# Editing a nanobody against a polymerase beta nucleotidyltransferase domain

The surface this nanobody covers is mostly a helical face, where exposed aromatic rings sit beside acidic side chains. It belongs to a polymerase beta nucleotidyltransferase domain-containing protein from Planctomycetota. Nothing here is measured: every structure and outcome is a computed prediction.

Target: MNVVEQVREQITQLCEKYGVKELYLFGSALREDFGPQSDVDMAVVFSRAGIAGSFDQYFDFKMELEQLLGRPVDLVCIGGIRNRVFRQELDQTKRLIYAA

Starting nanobody: QVQLVESGGGLVQAGGSLRLSCAASGFTISGAYLHWYRQAPGKEREWVAAINSSGSSTHYADSVKGRFTISRDNAKNTVYLQMNSLKPEDTAVYYCNVDRRLSDDEFSSYWGQGTQVTVSA

Here is the predicted structure of the unmutated complex.
Amino acid sequence: MNVVEQVREQITQLCEKYGVKELYLFGSALREDFGPQSDVDMAVVFSRAGIAGSFDQYFDFKMELEQLLGRPVDLVCIGGIRNRVFRQELDQTKRLIYAA
Amino acid sequence: QVQLVESGGGLVQAGGSLRLSCAASGFTISGAYLHWYRQAPGKEREWVAAINSSGSSTHYADSVKGRFTISRDNAKNTVYLQMNSLKPEDTAVYYCNVDRRLSDDEFSSYWGQGTQVTVSA
Repeated sequence: MNVVEQVREQITQLCEKYGVKELYLFGSALREDFGPQSDVDMAVVFSRAGIAGSFDQYFDFKMELEQLLGRPVDLVCIGGIRNRVFRQELDQTKRLIYAA
Repeated sequence: QVQLVESGGGLVQAGGSLRLSCAASGFTISGAYLHWYRQAPGKEREWVAAINSSGSSTHYADSVKGRFTISRDNAKNTVYLQMNSLKPEDTAVYYCNVDRRLSDDEFSSYWGQGTQVTVSA
């Protein structure tokens, strides 16, 4: 959680740049065992969906998030989750960090 | 069968240049997101550069920005890394990495075997 709060304004700028509707933290980023080598688990909803644009939109956003946070980001598009157990756990545990 | 083969590595003096190539087979790179990574002995693999599927955006690690240039040649199915003003700190095995879409919400990541770059003082 501290890693995100340190760069909150820059995250907001990236979300605006890439047309993000909602961005969440989940998983180990919210737990007490989160450490300096932990990946940051994030979930995203983009404001628009175009197949060609959404591929580059996703990866360009992911790359800039990783550069900003200085560590790997496991970025999940919420609308694409097919695993019902995972989706239910995500919906119960996620914490909002940006909304357009 | 998907295969990525890096080449162009070698021994070079500090201040020199090298151009790495990564030739893809078994798929076309024209819709893929392309990366270069590197791993120095005893260190974790670190990201170096990326170019998106359209070629409209490139990204660089701060440590290489201004010295390295990623490019793609879709007709040759090859991604390149031009490395200028090389420093001993750039010594590493360099890996080509590709992310491609398999379906609407599935991506696959492929890695090459790596090519050694050694920069002597």

Numbering is sequential along each chain, with no antibody scheme. Initially, binder Y33, D99, R101 and F107 lie against the target's aromatic patch of F55, Y58 and F59, while CDR2 hydrogen-bonds to target D56 and D60. Each mutant is made from the running best and compared with it.

## G31->Q and H35->K

Taken together, G31->Q and H35->K in CDR1 are a predicted improvement. Position 31 only grazes target F55, and position 35 target M63, both before and after, so the contacts don't explain the gain. Both edits are carried forward.

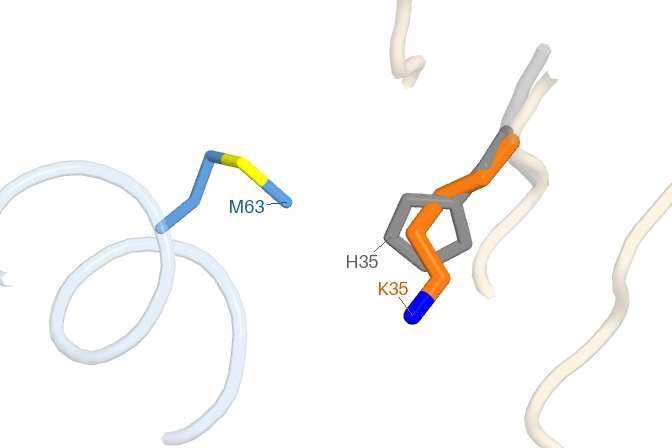
H35->K near target M63, with the old side chain gray, the new one orange and target residues blue. Throughout, dashed lines are the polar contacts of just the one model drawn; some don't hold up in repeat predictions, and the text doesn't count them.

## S54->D and F107->L

S54->D in CDR2 with F107->L in CDR3 seems to diminish predicted affinity sharply. Binder S54 normally hydrogen-bonds to target D56, and F107 rests on target F55, Y58 and F59. The mutant cannot be docked reliably, so there are no new contacts to read. The pair is dropped.

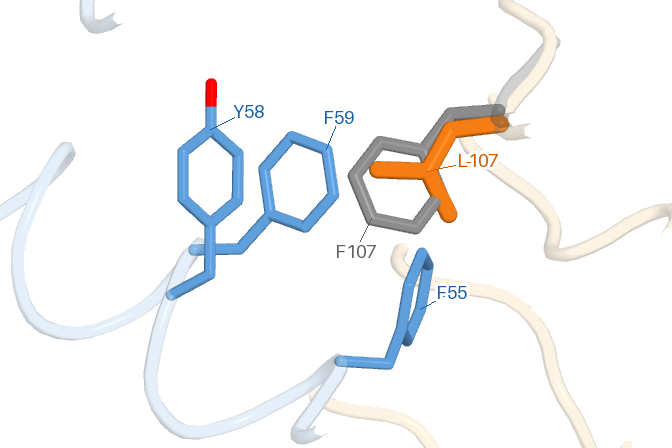
F107->L with target F55, Y58 and F59.

## F107->L

Versus the running best, F107->L alone is predicted to be the weaker binder. Leucine keeps target F55 and F59 but loses Y58, suggesting that the patch needs a broad, nonpolar ring here. This milder loss also implicates S54->D in the previous result. F107 stays.

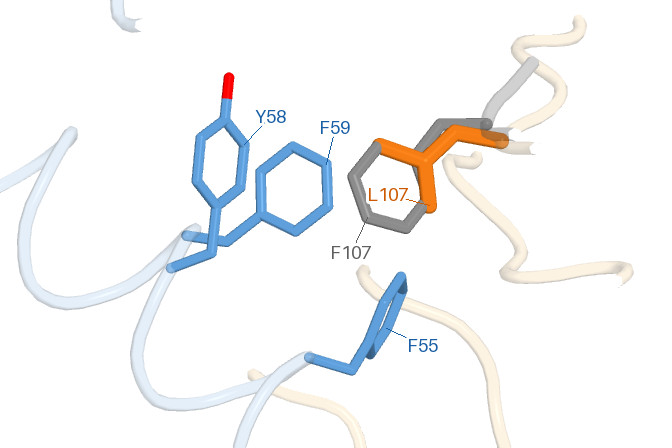
F107->L against target F55, Y58 and F59.

## H59->R and F107->Q

Next come H59->R in CDR2 and F107->Q, which together weaken modelled binding. Arginine trades histidine's hydrogen bond to target D60 for one to Q67 and a salt bridge with E64, but approaches the positive K17. Glutamine hydrogen-bonds to target Y58 while giving up F55 and F59. The pose shifts, taking binder Y33 off target F55 and D60. The new polar bonds apparently don't cover these losses, and neither edit is kept.

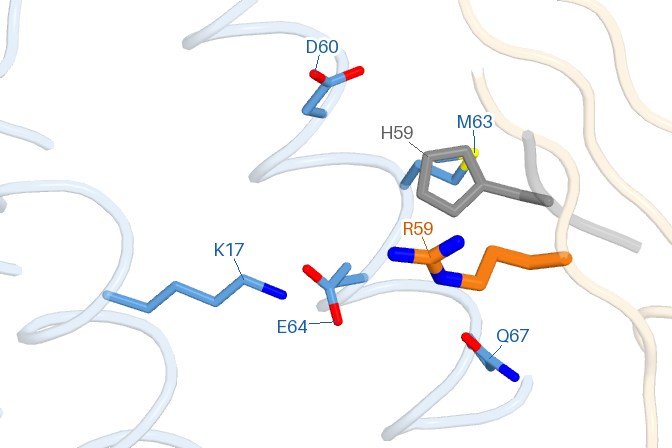
H59->R with target K17, D60, M63, E64 and Q67.

## Y33->I

With the running best as the baseline, Y33->I in CDR1 lowers predicted affinity. Isoleucine still meets target F55 and F59 but has no hydroxyl for D60. Binder W47, S53 and H59 also lose packing against target Q67, F55 and E64, respectively. In this background, the smaller side chain seems to loosen the interface, so tyrosine remains.

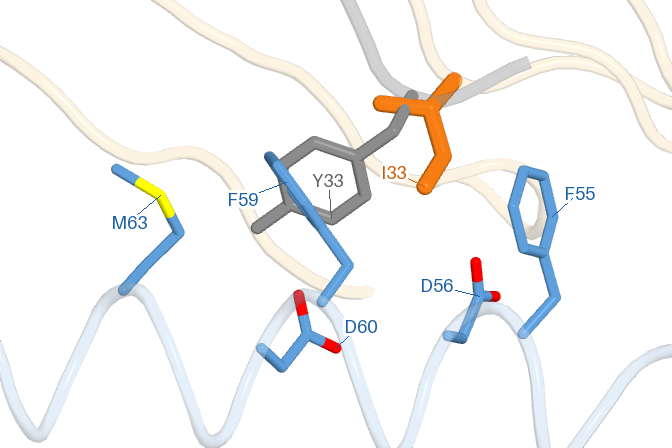
Y33->I with target F55, D56, F59, D60 and M63.

## Q31->I and Y33->F

For Q31->I with Y33->F, the computed verdict is a loss. Position 31 remains at the fringe of target F55. Phenylalanine covers target F55, F59 and M63 but gives up the D60 hydrogen bond, a plausible cost, though the edits can't be separated. Both are set aside.

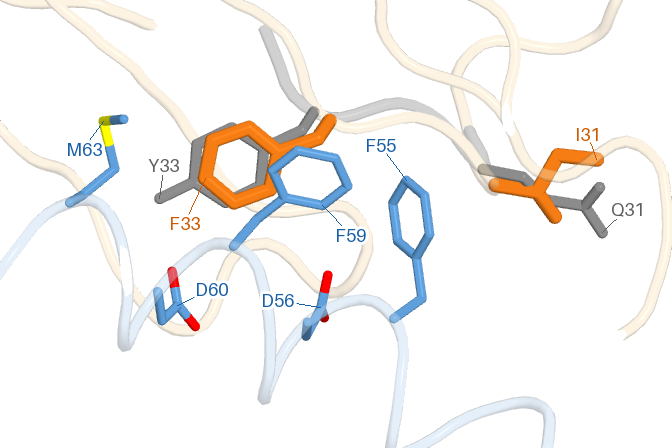
Y33->F and Q31->I with target F55, D56, F59, D60 and M63.

## S53->F and D105->E

S53->F in CDR2 with D105->E in CDR3 amounts to a predicted setback. Phenylalanine leans on target F55 and D56 without serine's hydrogen bonds to D56. Glutamate touches target G79 instead of forming aspartate's salt bridge with R82. The nanobody shifts, and binder Y33 leaves target F55. Either edit could be responsible, and neither is retained.

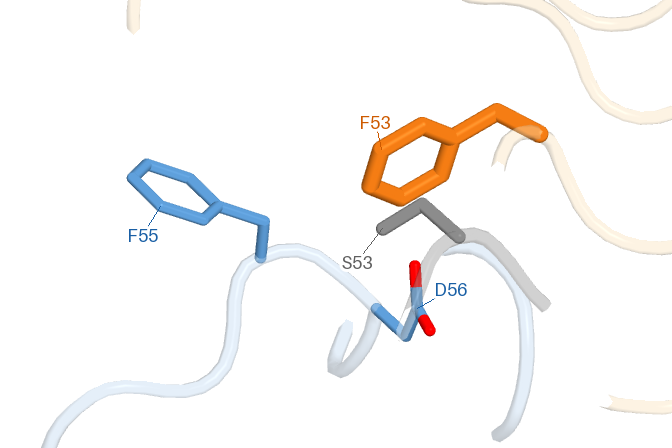
S53->F beside target F55 and D56.

## A50->V and R101->V

A50->V in CDR2 with R101->V in CDR3 appears to cut modelled affinity severely. In the running best, A50 just brushes target M63, while R101 lies on target F55 and hydrogen-bonds to the target's S54. No trustworthy pose emerges. Valine lacks arginine's reach and might crowd position 50, but both ideas are conjecture. The pair is discarded.

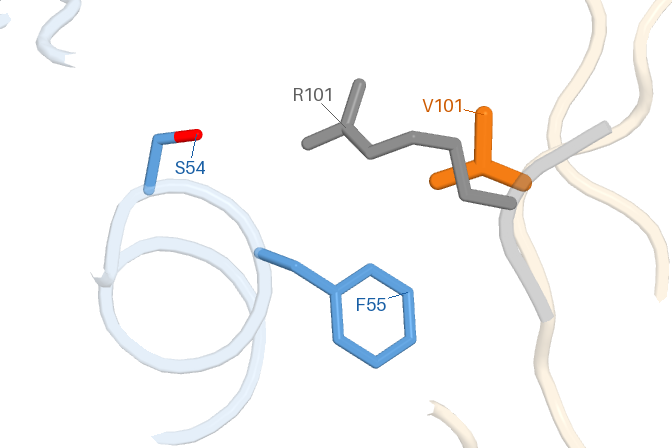
R101->V, laid onto the earlier design's pose, with target S54 and F55.

## N52->G and S54->D

Against the running best, the CDR2 mutant carrying N52->G and S54->D is expected to bind more weakly. Glycine removes asparagine's packing on target D56 and D60 and its hydrogen bond to D60. Aspartate puts a negative charge beside target D56, where serine supplied hydrogen bonds. A new bond from binder S57 to target D60 apparently falls short, and the running best stands.

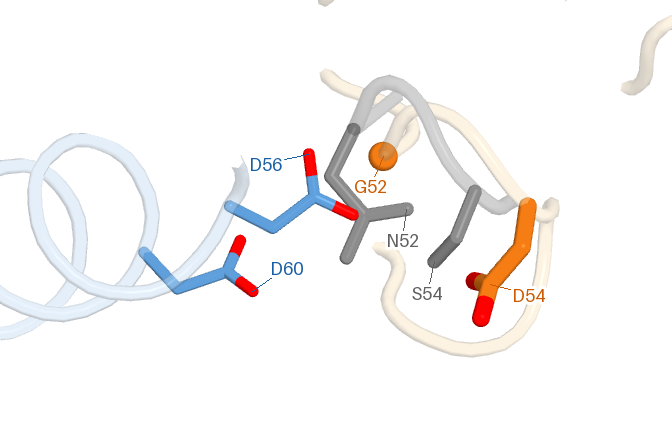
N52->G and S54->D with target D56 and D60.

## Y33->I and D99->F

Here Y33->I is joined by D99->F in CDR3, and predicted binding is enhanced. I33 again loses target D60, but F99 touches both F55 and F59, where aspartate touched only F59. The pose shifts, bringing binder K35 and A50 onto target F59.

Since Y33->I alone was a loss, D99->F makes the difference, at least alongside isoleucine. Replacing a carboxylate with a ring probably suits this hydrophobic patch. Both edits join the running best.

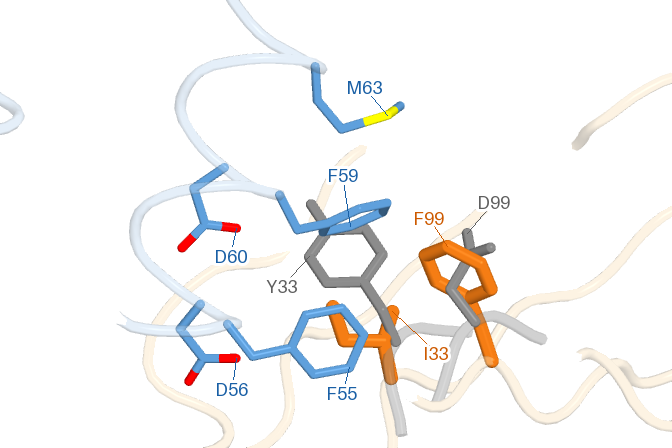
Y33->I and D99->F with target F55, D56, F59, D60 and M63.

## S54->D

Relative to the new running best, S54->D alone lowers predicted affinity steeply. The hydrogen bonds to target D56 give way to two neighboring carboxylates, which presumably repel. Binder N52 also loses its packing on target D60, although S57 gains a hydrogen bond there. Serine stays.

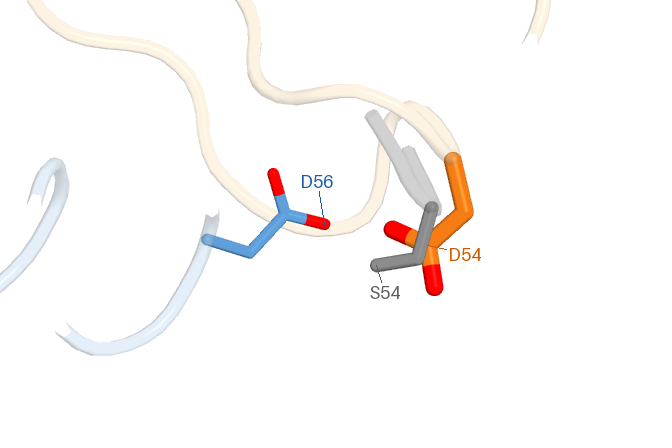
S54->D beside target D56.

## I33->Y and D105->Y

The computed verdict on I33->Y with D105->Y is a large loss. Y33 regains the hydrogen bond to target D60, but binder K35 and A50 come off target F59. Y105 scarcely reaches target R82, whereas aspartate now rests on G80. Tyrosine at 33 may fit poorly once F99 is present, though Y105 could equally be the cause. Both are dropped.

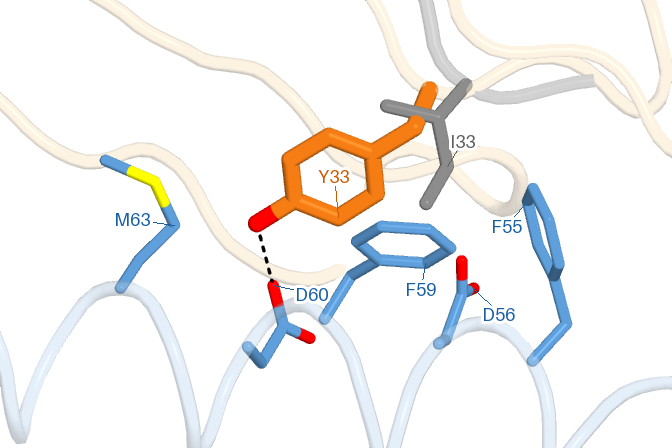
I33->Y with target F55, D56, F59, D60 and M63.

## S57->P and D104->N

In sum, S57->P in CDR2 with D104->N in CDR3 is a modelled setback. Proline sits more closely on target D60 than serine did, but binder S54 loses a hydrogen bond to target D56, perhaps because proline constrains the loop. N104 keeps target G80 and loses A52. Neither edit goes forward.

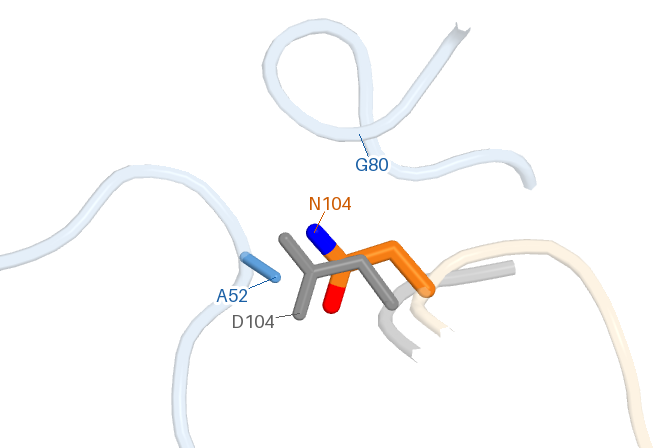
D104->N with target A52 and G80.

## D105->N

D105->N seems to enhance predicted affinity. Aspartate only rested on target G80, while asparagine contacts V76 and C77 and hydrogen-bonds to the backbone of C77 and G80. Binder R101 also gains target Y58. The amide can donate to backbone carbonyls, as a carboxylate cannot, which likely explains the gain. The edit is kept.

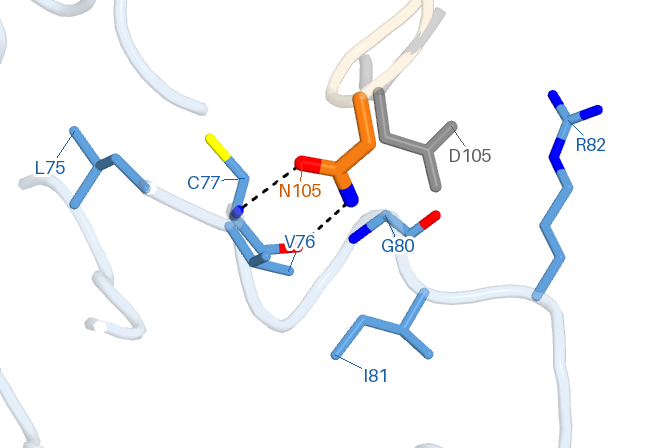
D105->N with target L75, V76, C77, G80, I81 and R82.

## I33->R and F99->H

Compared with the running best, I33->R with F99->H is predicted to be a much weaker binder. Both positions still touch target F55 and F59, and arginine adds salt bridges with D56 and D60. Yet the pose shifts, binder K35 and A50 leave target F59, and binder S54 loses a hydrogen bond to target D56. Polar groups probably suit the patch poorly, and I33 and F99 remain.

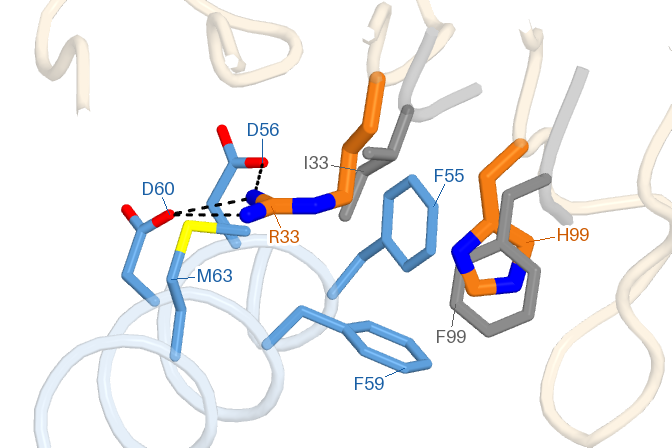
I33->R and F99->H with target F55, D56, F59, D60 and M63.

## S54->T and F107->H

With S54->T and F107->H together, modelled binding is greatly diminished. Threonine keeps only the backbone hydrogen bond to target D56. Histidine meets target F55 and Y58 as phenylalanine did, but is smaller and more polar, and binder R101 loses target Y58 and the G53 backbone. Neither edit can be blamed alone, and neither is kept.

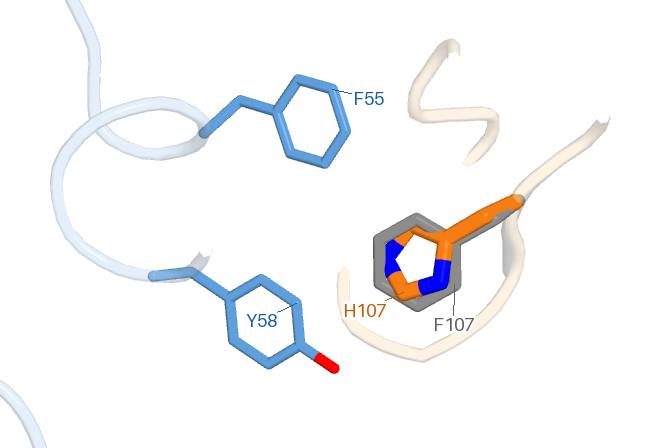
F107->H against target F55 and Y58.

## What this target wants from a binder

The overall best carries G31->Q, Y33->I, H35->K, D99->F and D105->N. It has a confidently modelled interface and is predicted to bind far better than the start.

Final nanobody: QVQLVESGGGLVQAGGSLRLSCAASGFTISQAILKWYRQAPGKEREWVAAINSSGSSTHYADSVKGRFTISRDNAKNTVYLQMNSLKPEDTAVYYCNVFRRLSDNEFSSYWGQGTQVTVSA

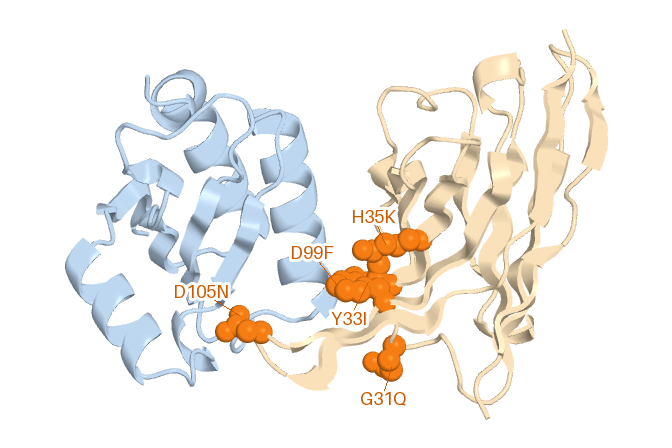
The final complex, with the target pale blue, the binder pale orange and side chains that differ from the start as orange spheres.

The predictions favor hydrophobic cover for target F55, Y58 and F59: phenylalanine at binder positions 99 and 107, isoleucine at 33 when F99 accompanies it, and the long R101 side chain alongside. Binder K35 and A50 add packing on target F59.

Around that patch, they favor compact hydrogen-bond donors: binder S53 and S54 for target D56, N52 and H59 for target D60, and N105 for the backbone of target C77 and G80. At the edge, framework W47 and Y60 meet target M63 and Q67.

The clearest things to avoid are a negative charge at binder position 54 and a smaller side chain at 107. Mutants that gain salt bridges while giving up packing on the aromatic patch are also predicted to bind more weakly.